Client: The target is the polyhydroxyalkanoic acid system protein from Burkholderiales: MTDIRITRSHGLPPEQARSAAQKMADRMVSEFDMKTQWNGDVLAFERSGVSGTLALRENEAQVEVKLDFLFKAFASTLEEKIARNMDKAFGIPA

My starting antibody Fv is: VH: QVQLVQSGAEVKKPGSSVKVSCKASGGIFSSDIFSWVRQAPGQGLEYLGEVLPFLDAQNYNKKFKGRVTITADKSTSTAYMELSSLRSEDTAVYYCARPTYEKGKSATAMAYWGQGTMVTVSS VL: DVVMTQSPLSLPVTLGQPASISCRSSQSLLRDDGNTYLNWFQQRPGQSPRRLIYKASNRSSGVPDRFSGSGSGTDFTLKISRVEAEDVGVYYCMQDASGPYTFGQGTKLEIK

Structure prediction before any mutation:
């Protein structure tokens, strides 16, 4: 069951979309002590209590996050921050 | 080792405010939840609220909404609880607490506790 | 708010004998993830609370195996198989299934 789901359309070439996703991954590592791993066009990220994926498609990026119960009360705020970072990284106007 | 070190005891007058600090070591401060619980003399434990520092996001016990503010300073790894409009019934020991995380397992609440901060409200 | 009710509130026990503390919640503490969000804390005289049990039956690291938790739904028990002098203190149950988190009134365990 997914606690957060964010989908964004983008007009980026595949190389630029991958670079944008990597920038988001680096922030997830530095702020949350997450581990990240690419599997094709899907970036998996996890730490104790939080797990998710960022899936890259031709014109779309989708983030899904699953939260431990302790963190579910903060899901709205986390979703807002992830969405803002996606919009910034993929060049999507506010 | 995980440690939570709180600021020292305070004596306050009714109507004033108090801000208690909780400095954390061990773990990743920005991704931990910091909870606040109080205990009036001879009484039980009462939850005040909590903060998740990287989000600057809080949950409060509605009993204290409007009087309690919980914040975090990532640069100093310190959580704060401020209680305003103090009354004599706010005299209590104030504790901070945080969860523990085990590799590959869920976080579990209030596993580590600070030493407590006595706040005395008297006229 | 979820009301947590402990019994007994005072529990005199002979050294080496078992002790049992009951906690009831005003609503089920079972959540959709299959976990029951009930915790037990020990507060020794003059000390901060120490968590003994989480998720109804799991002992926290460093807690002696003479402490055990059981129960489900709304009815929970903390057991001490053989009480030792160091077990003197107040024991609290707490739910973290629903905000705000709430504690029972406490059970004062004394050696008689």
């Amino acid at each position: 069951m997914t606690d957060i789901r964010i989908t964004r359309s983008h007009g980026l070439p595949p190389e630029q979309a991958r670079s944008a996703a990597q920038k988001m991954a680096d922030r997830m590592v530095s702020e949350f002590d997450m581990k990240t791993q690419w599997n094709g066009d899907v970036l998996a990220f996890e730490r104790s209590g939080v797990s998710g994926t960022l899936a890259l498609r031709e014109n779309e990026a989708q983030v899904e996050v699953k939260l431990d119960f302790l963190f579910k009360a903060f899901a709205s705020t986390l979703e807002e921050k992830i969405a803002r970072n996606m919009d910034k990284a993929f060049g999507i106007p506010a | 080792q995980v440690q939570l070190v709180q600021s020292g005891a305070e004596v306050k007058k009714p109507g004033s405010s108090v801000k208690v600090s909780c400095k954390a070591s061990g773990g990743i401060f920005s991704s931990d939840i910091f909870s606040w619980v109080r205990q009036a003399p001879g009484q039980g434990l009462e939850y005040l609220g909590e903060v998740l520092p990287f989000l600057d996001a809080q949950n409060y016990n509605k009993k204290f909404k409007g009087r309690v503010t919980i914040t975090a300073d990532k640069s100093t790894s310190t959580a704060y609880m401020e209680l305003s409009s103090l009354r004599s019934e706010d005299t209590a020991v104030y504790y901070c607490a945080r969860p523990t995380y085990e590799k590959g397992k869920s976080a579990t609440a209030m596993a580590y506790w600070g030493q407590g901060t006595m706040v005395t409200v008297s006229s | 708010d979820v009301v947590m009710t402990q019994s007994p509130l005072s529990l005199p026990v002979t050294l080496g004998q078992p002790a049992s503390i009951s906690c009831r919640s005003s609503q089920s503490l079972l959540r959709d993830d299959g976990n029951t969000y009930l915790n037990w804390f020990q507060q020794r005289p003059g000390q901060s609370p120490r968590r003994l049990i989480y998720k109804a039956s799991n002992r926290s690291s460093g807690v002696p195996d003479r402490f055990s938790g059981s129960g489900s739904g709304t009815d929970f028990t903390l057991k001490i198989s053989r009480v030792e002098a160091e077990d003197v203190g107040v024991y609290y149950c707490m739910q973290d299934a629903s905000g705000p988190y709430t504690f029972g009134q406490g059970t004062k365990l004394e050696i008689k």

Consultant: Every structure and binding effect we discuss is computed, not measured.

Client: Numbering each chain sequentially, heavy Phe54 rests against target Phe32 and Leu78, and light Tyr37 against target Phe69. Are heavy Phe54 to Val and light Tyr37 to Gln together likely to make the binder stickier?

Consultant: No, likely unchanged, so the starting design remains our template, the best so far. Val54 keeps target Phe32 but loses Leu78, and Gln37 only grazes target Phe69. Neither of the binder's two rings seems essential in this setting.

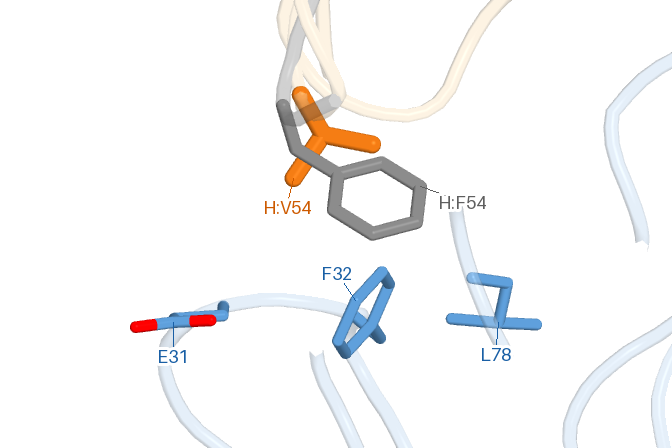
Heavy Phe54 to Val, with the old side chain gray, the new one orange, and target Glu31, Phe32 and Leu78 blue. The close-ups each come from a single predicted structure, whose polar contacts are dashed; the discussion ignores those that don't recur across predictions.

Client: Heavy Ser31 touches target Phe32 and hydrogen-bonds to target Arg47. Does Ser31 to Arg strengthen predicted binding?

Consultant: No, predicted binding stays about the same. Arg31 lies against target Arg47 and makes a backbone hydrogen bond with it, while heavy Leu55 gains one to target Lys81. These may offset the cost of bringing two positive charges together.

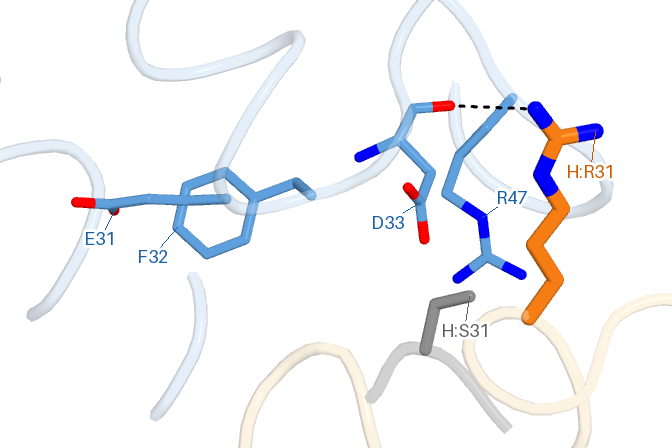
Heavy Ser31 to Arg, beside target Glu31, Phe32, Asp33 and Arg47.

Client: Would ordering heavy Ser31 to Val, replacing that same hydrogen-bonding serine, be expected to give me a better binder?

Consultant: No, an equivalent binder is predicted. Valine touches target Phe32 and Arg47 without the hydrogen bond, so nonpolar contact may compensate for the missing hydroxyl.

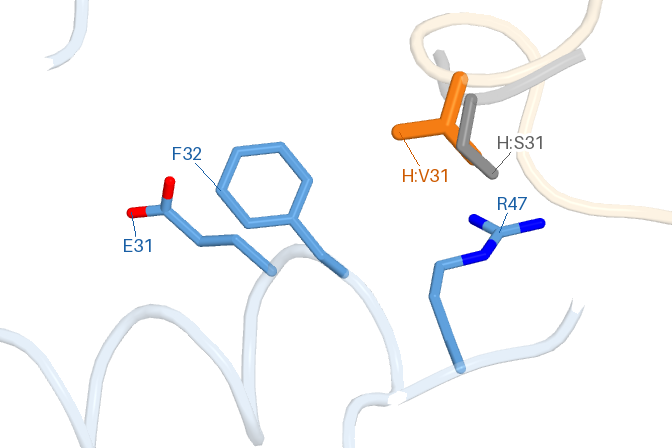
Heavy Ser31 to Val, beside target Glu31, Phe32 and Arg47.

Client: Heavy Ile33 sits against target Leu70, Phe71 and Phe74. Is the Ile33 to Gln variant predicted to bind weaker than the template, or stronger?

Consultant: Probably neither; they are predicted to be roughly equal. Glutamine makes no lasting contact with the target, and the contacts don't explain why losing that hydrophobic packing costs so little.

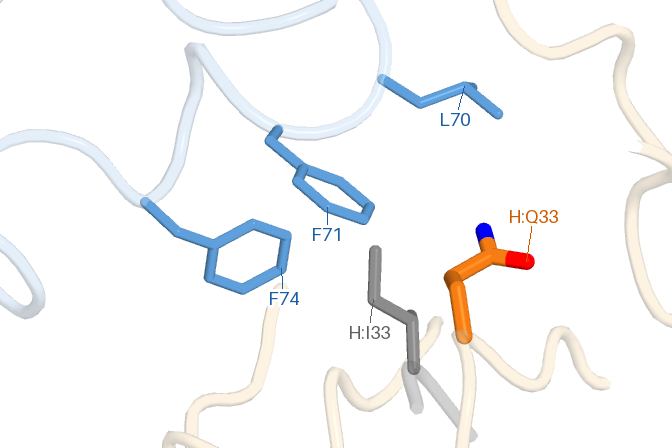
Heavy Ile33 to Gln, with target Leu70, Phe71 and Phe74.

Client: Heavy Ala57, in CDR-H2, meets target Phe74 and Thr77. Is Ala57 to Ile likely to make the binder stickier?

Consultant: No, likely far less sticky. The variant cannot be placed reliably on the target. My inference is that alanine fits closely against the helix, leaving no room for a bulky, branched side chain.

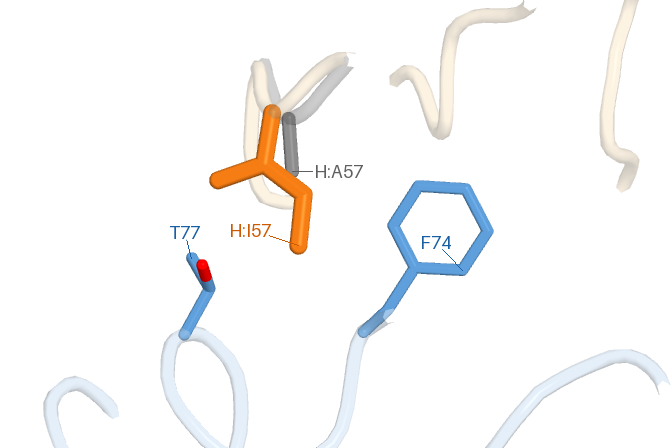
Heavy Ala57 to Ile, laid onto the template's pose, with target Phe74 and Thr77.

Client: Heavy Glu50 also touches target Phe74. Is Glu50 to Phe expected to strengthen binding?

Consultant: No, predicted binding gets weaker, and the bound arrangement is uncertain. Pairing two aromatic rings can be favorable, but here the added ring may crowd the interface or disturb the antibody's own packing.

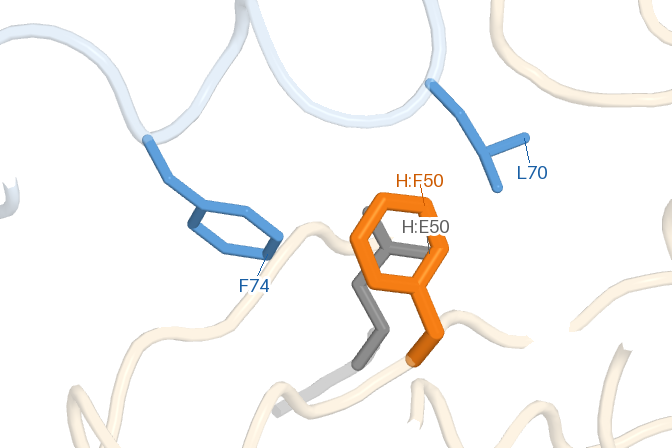
Heavy Glu50 to Phe, near target Leu70 and Phe74.

Client: Heavy Leu55 lies along target Thr77, Leu78 and Lys81. Would ordering Leu55 to Gln give me a better predicted binder?

Consultant: No, a worse binder is expected, so we keep leucine. There is no dependable pose to read contacts from, but a polar amide probably suits this stretch of helix less well than a hydrocarbon side chain does.

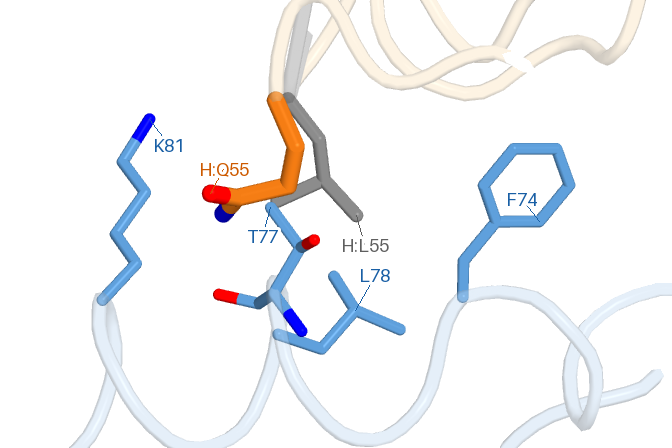
Heavy Leu55 to Gln, with target Phe74, Thr77, Leu78 and Lys81.

Client: Heavy Asn59 contacts target Phe74. Would the Asn59 to Leu variant be expected to bind weaker or stronger?

Consultant: Probably neither, and the template is still the starting design. Leucine reaches target Ala73 as well as Phe74. However, heavy Glu50 loses target Phe74 and heavy Ser31 loses its hydrogen bond to target Arg47, so the changes may cancel.

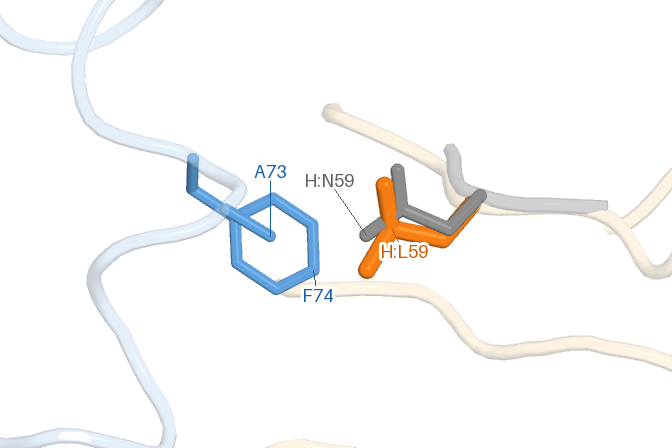
Heavy Asn59 to Leu, beside target Ala73 and Phe74.

Client: Heavy Ser31 meets target Phe32 and Arg47, while heavy Tyr101 meets target Ser48 and Phe71. Are Ser31 to Asp and Tyr101 to Trp together likely to make the binder stickier?

Consultant: Yes, likely stickier, and both enter the template. Asp31, in CDR-H1, forms a salt bridge with target Arg47 and touches target Ser48. Trp101, in CDR-H3, lies against target Asp68 and Phe71. Charge pairing and a broader ring could each help, but this variant cannot separate them.

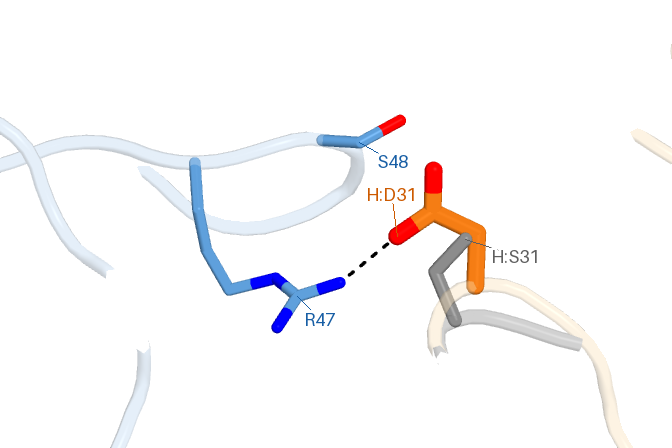
Heavy Ser31 to Asp, with the earlier binder laid onto the new pose, beside target Arg47 and Ser48.

Client: Light Gly99, in CDR-L3, has no consistent target contact. Does Gly99 to Leu strengthen modelled binding?

Consultant: Yes, predicted binding strengthens greatly, and this becomes the template. Leucine reaches target Ala73, plausibly filling space beside the helix that glycine leaves empty; it may also stiffen the loop. Elsewhere, heavy Trp101 gains target Ser48, and heavy Pro99 slips away from target Leu70.

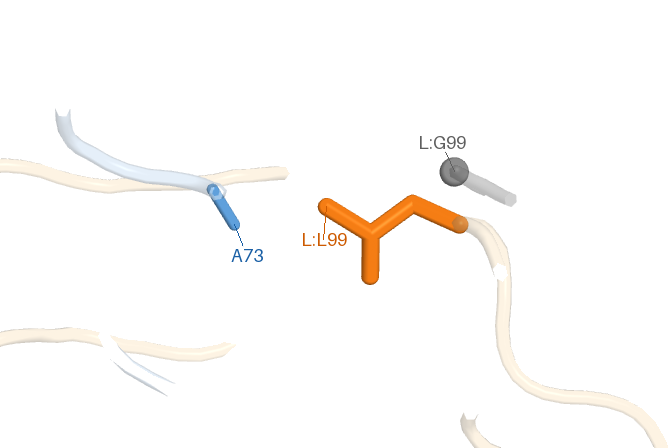
Light Gly99 to Leu, beside target Ala73.

Client: In this template, heavy Leu55 touches target Phe32 and Leu78. Would ordering Leu55 to Ile be expected to give me a better binder?

Consultant: No, an equivalent one is predicted, so leucine stays. Isoleucine keeps both contacts and adds target Thr77 and Lys81. Being the same size and similarly hydrophobic, it probably does much the same job.

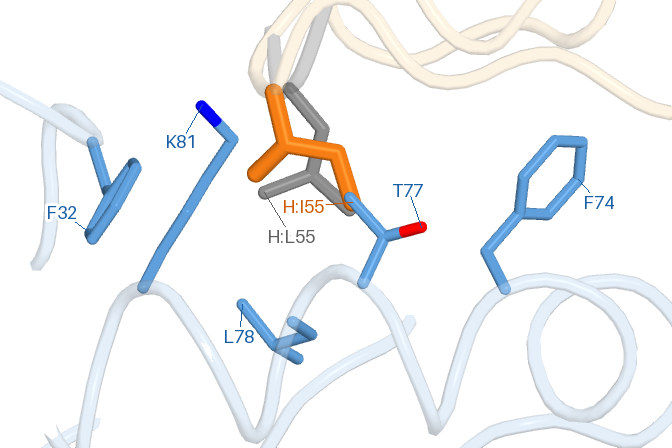
Heavy Leu55 to Ile, with target Phe32, Thr77, Leu78 and Lys81.

Client: Heavy Phe54 now nestles among target Phe32, Arg47, Val50 and Phe71, with heavy Leu55 on target Phe32 and Leu78. Is a variant combining Phe54 to Trp and Leu55 to Val predicted to bind weaker or stronger?

Consultant: Much weaker, most likely. Both positions keep their partners, Trp54 adds target Met34, and Val55 makes a backbone hydrogen bond to target Lys81. Heavy Pro99 also regains target Leu70. But heavy Asp31 and Trp101 lose their packing against target Ser48, and heavy Ser30 loses a backbone hydrogen bond to target Arg47. The pair may unsettle that neighboring patch, though neither edit can be blamed alone.

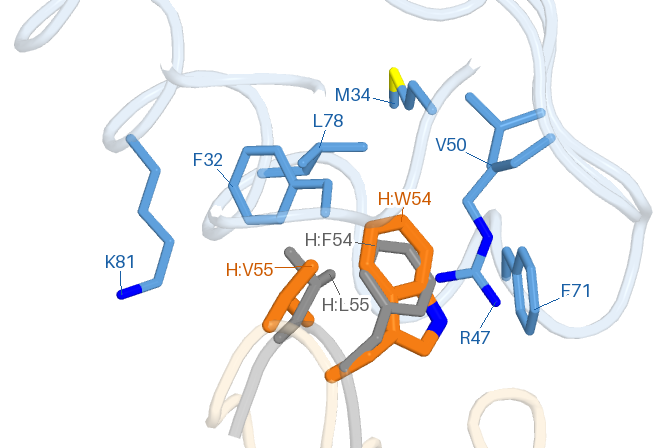
Heavy Phe54 to Trp and Leu55 to Val, among target Phe32, Met34, Arg47, Val50, Phe71, Leu78 and Lys81.

Client: Heavy Pro99, in CDR-H3, only brushes target Leu70. Is Pro99 to Ile likely to make the binder stickier?

Consultant: Yes, likely stickier, so it joins the template. Isoleucine settles against target Phe71, a good hydrophobic match. That seems to outweigh the losses: heavy Phe54 leaves target Phe71, heavy Ala109 leaves target Leu70, and heavy Ser30 loses its backbone hydrogen bond to target Arg47.

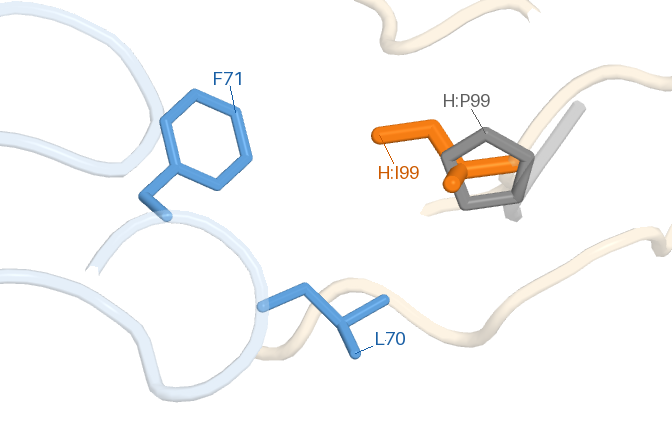
Heavy Pro99 to Ile, beside target Leu70 and Phe71.

Client: Heavy Phe54 still contacts target Phe32, Arg47 and Val50, and heavy Ala107 makes a backbone hydrogen bond to target Asp68. Are Phe54 to His and Ala107 to Ile together expected to strengthen binding?

Consultant: No, predicted binding gets far weaker. His54 hydrogen-bonds to the backbone of target Glu31 and Phe32 and touches Phe32 and Asp33, leaving Arg47 and Val50. Ile107 trades the hydrogen bond for contact with target Leu70 and Phe71, and light Asp96 also reaches that leucine. Heavy Asp31 loses target Ser48, and heavy Leu55 loses its backbone bond to target Lys81. The interface may shift into a poorer fit, and either edit could be responsible.

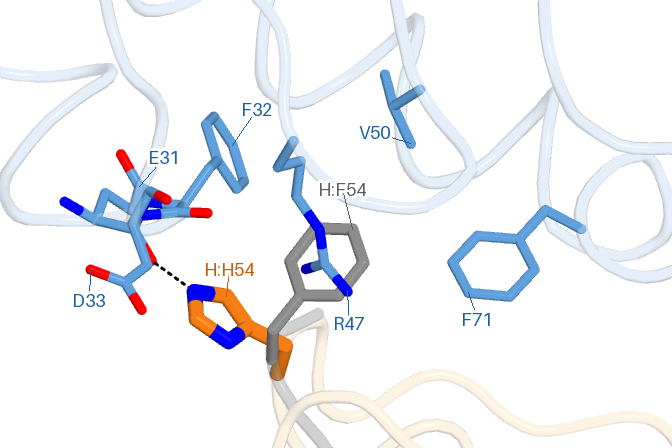
Heavy Phe54 to His, among target Glu31, Phe32, Asp33, Arg47 and Val50.

Client: Heavy Trp101 covers target Ser48, Gly49 and Phe71. Would ordering Trp101 to Tyr be expected to give me a better binder than I have now?

Consultant: No, a worse binder is predicted. Tyrosine touches target Ser48, Gly49 and Asp68, but both it and heavy Ile99 miss target Phe71. New contacts from heavy Ala107 to target Leu70 and Phe71, and from light Asp96 to target Leu70, apparently don't compensate. This single edit supports tryptophan in its own right, perhaps because its larger ring spans the target's loop and helix.

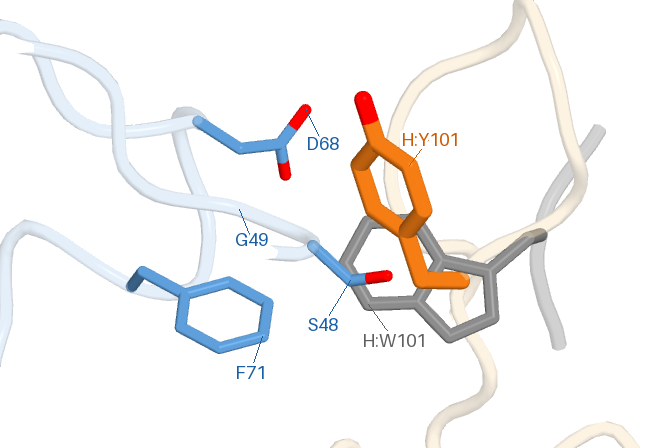
Heavy Trp101 to Tyr, with target Ser48, Gly49, Asp68 and Phe71.

Client: Which design is best overall?

Consultant: The one carrying heavy Ser31 to Asp, Pro99 to Ile and Tyr101 to Trp, plus light Gly99 to Leu. It is predicted to bind far better than the start, with a confidently modelled interface.

Its sequence is: VH: QVQLVQSGAEVKKPGSSVKVSCKASGGIFSDDIFSWVRQAPGQGLEYLGEVLPFLDAQNYNKKFKGRVTITADKSTSTAYMELSSLRSEDTAVYYCARITWEKGKSATAMAYWGQGTMVTVSS VL: DVVMTQSPLSLPVTLGQPASISCRSSQSLLRDDGNTYLNWFQQRPGQSPRRLIYKASNRSSGVPDRFSGSGSGTDFTLKISRVEAEDVGVYYCMQDASLPYTFGQGTKLEIK

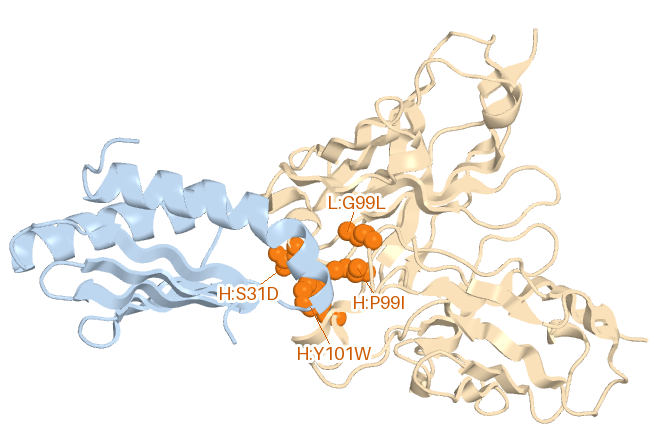
The whole final complex, with the target pale blue, the binder pale orange, and side chains that differ from the start as orange spheres.

Client: What does this target want from a binder?

Consultant: The predictions favor hydrophobic cover for the target's helical surface around Phe71, Ala73 and Phe74. The clearest support is for leucine at light 99, isoleucine at heavy 99 and tryptophan at heavy 101. Aspartate at heavy 31 complements target Arg47, although its benefit is never isolated.

In CDR-H2, they favor a small side chain at heavy 57 and leucine or isoleucine at heavy 55. Phenylalanine is the cautious choice at heavy 54: valine is tolerated in an early paired edit, while tryptophan and histidine each appear in a pair that fares far worse. Heavy Ile33 and Leu52 and light Arg31 and Tyr37 add further packing, though glutamine seems acceptable at heavy 33 and light 37 in the starting design.

The predictions argue against bulk at heavy 57, phenylalanine in place of heavy Glu50 and a polar amide at heavy 55. They also suggest caution with edits that gain contacts locally while loosening the hold on target Ser48.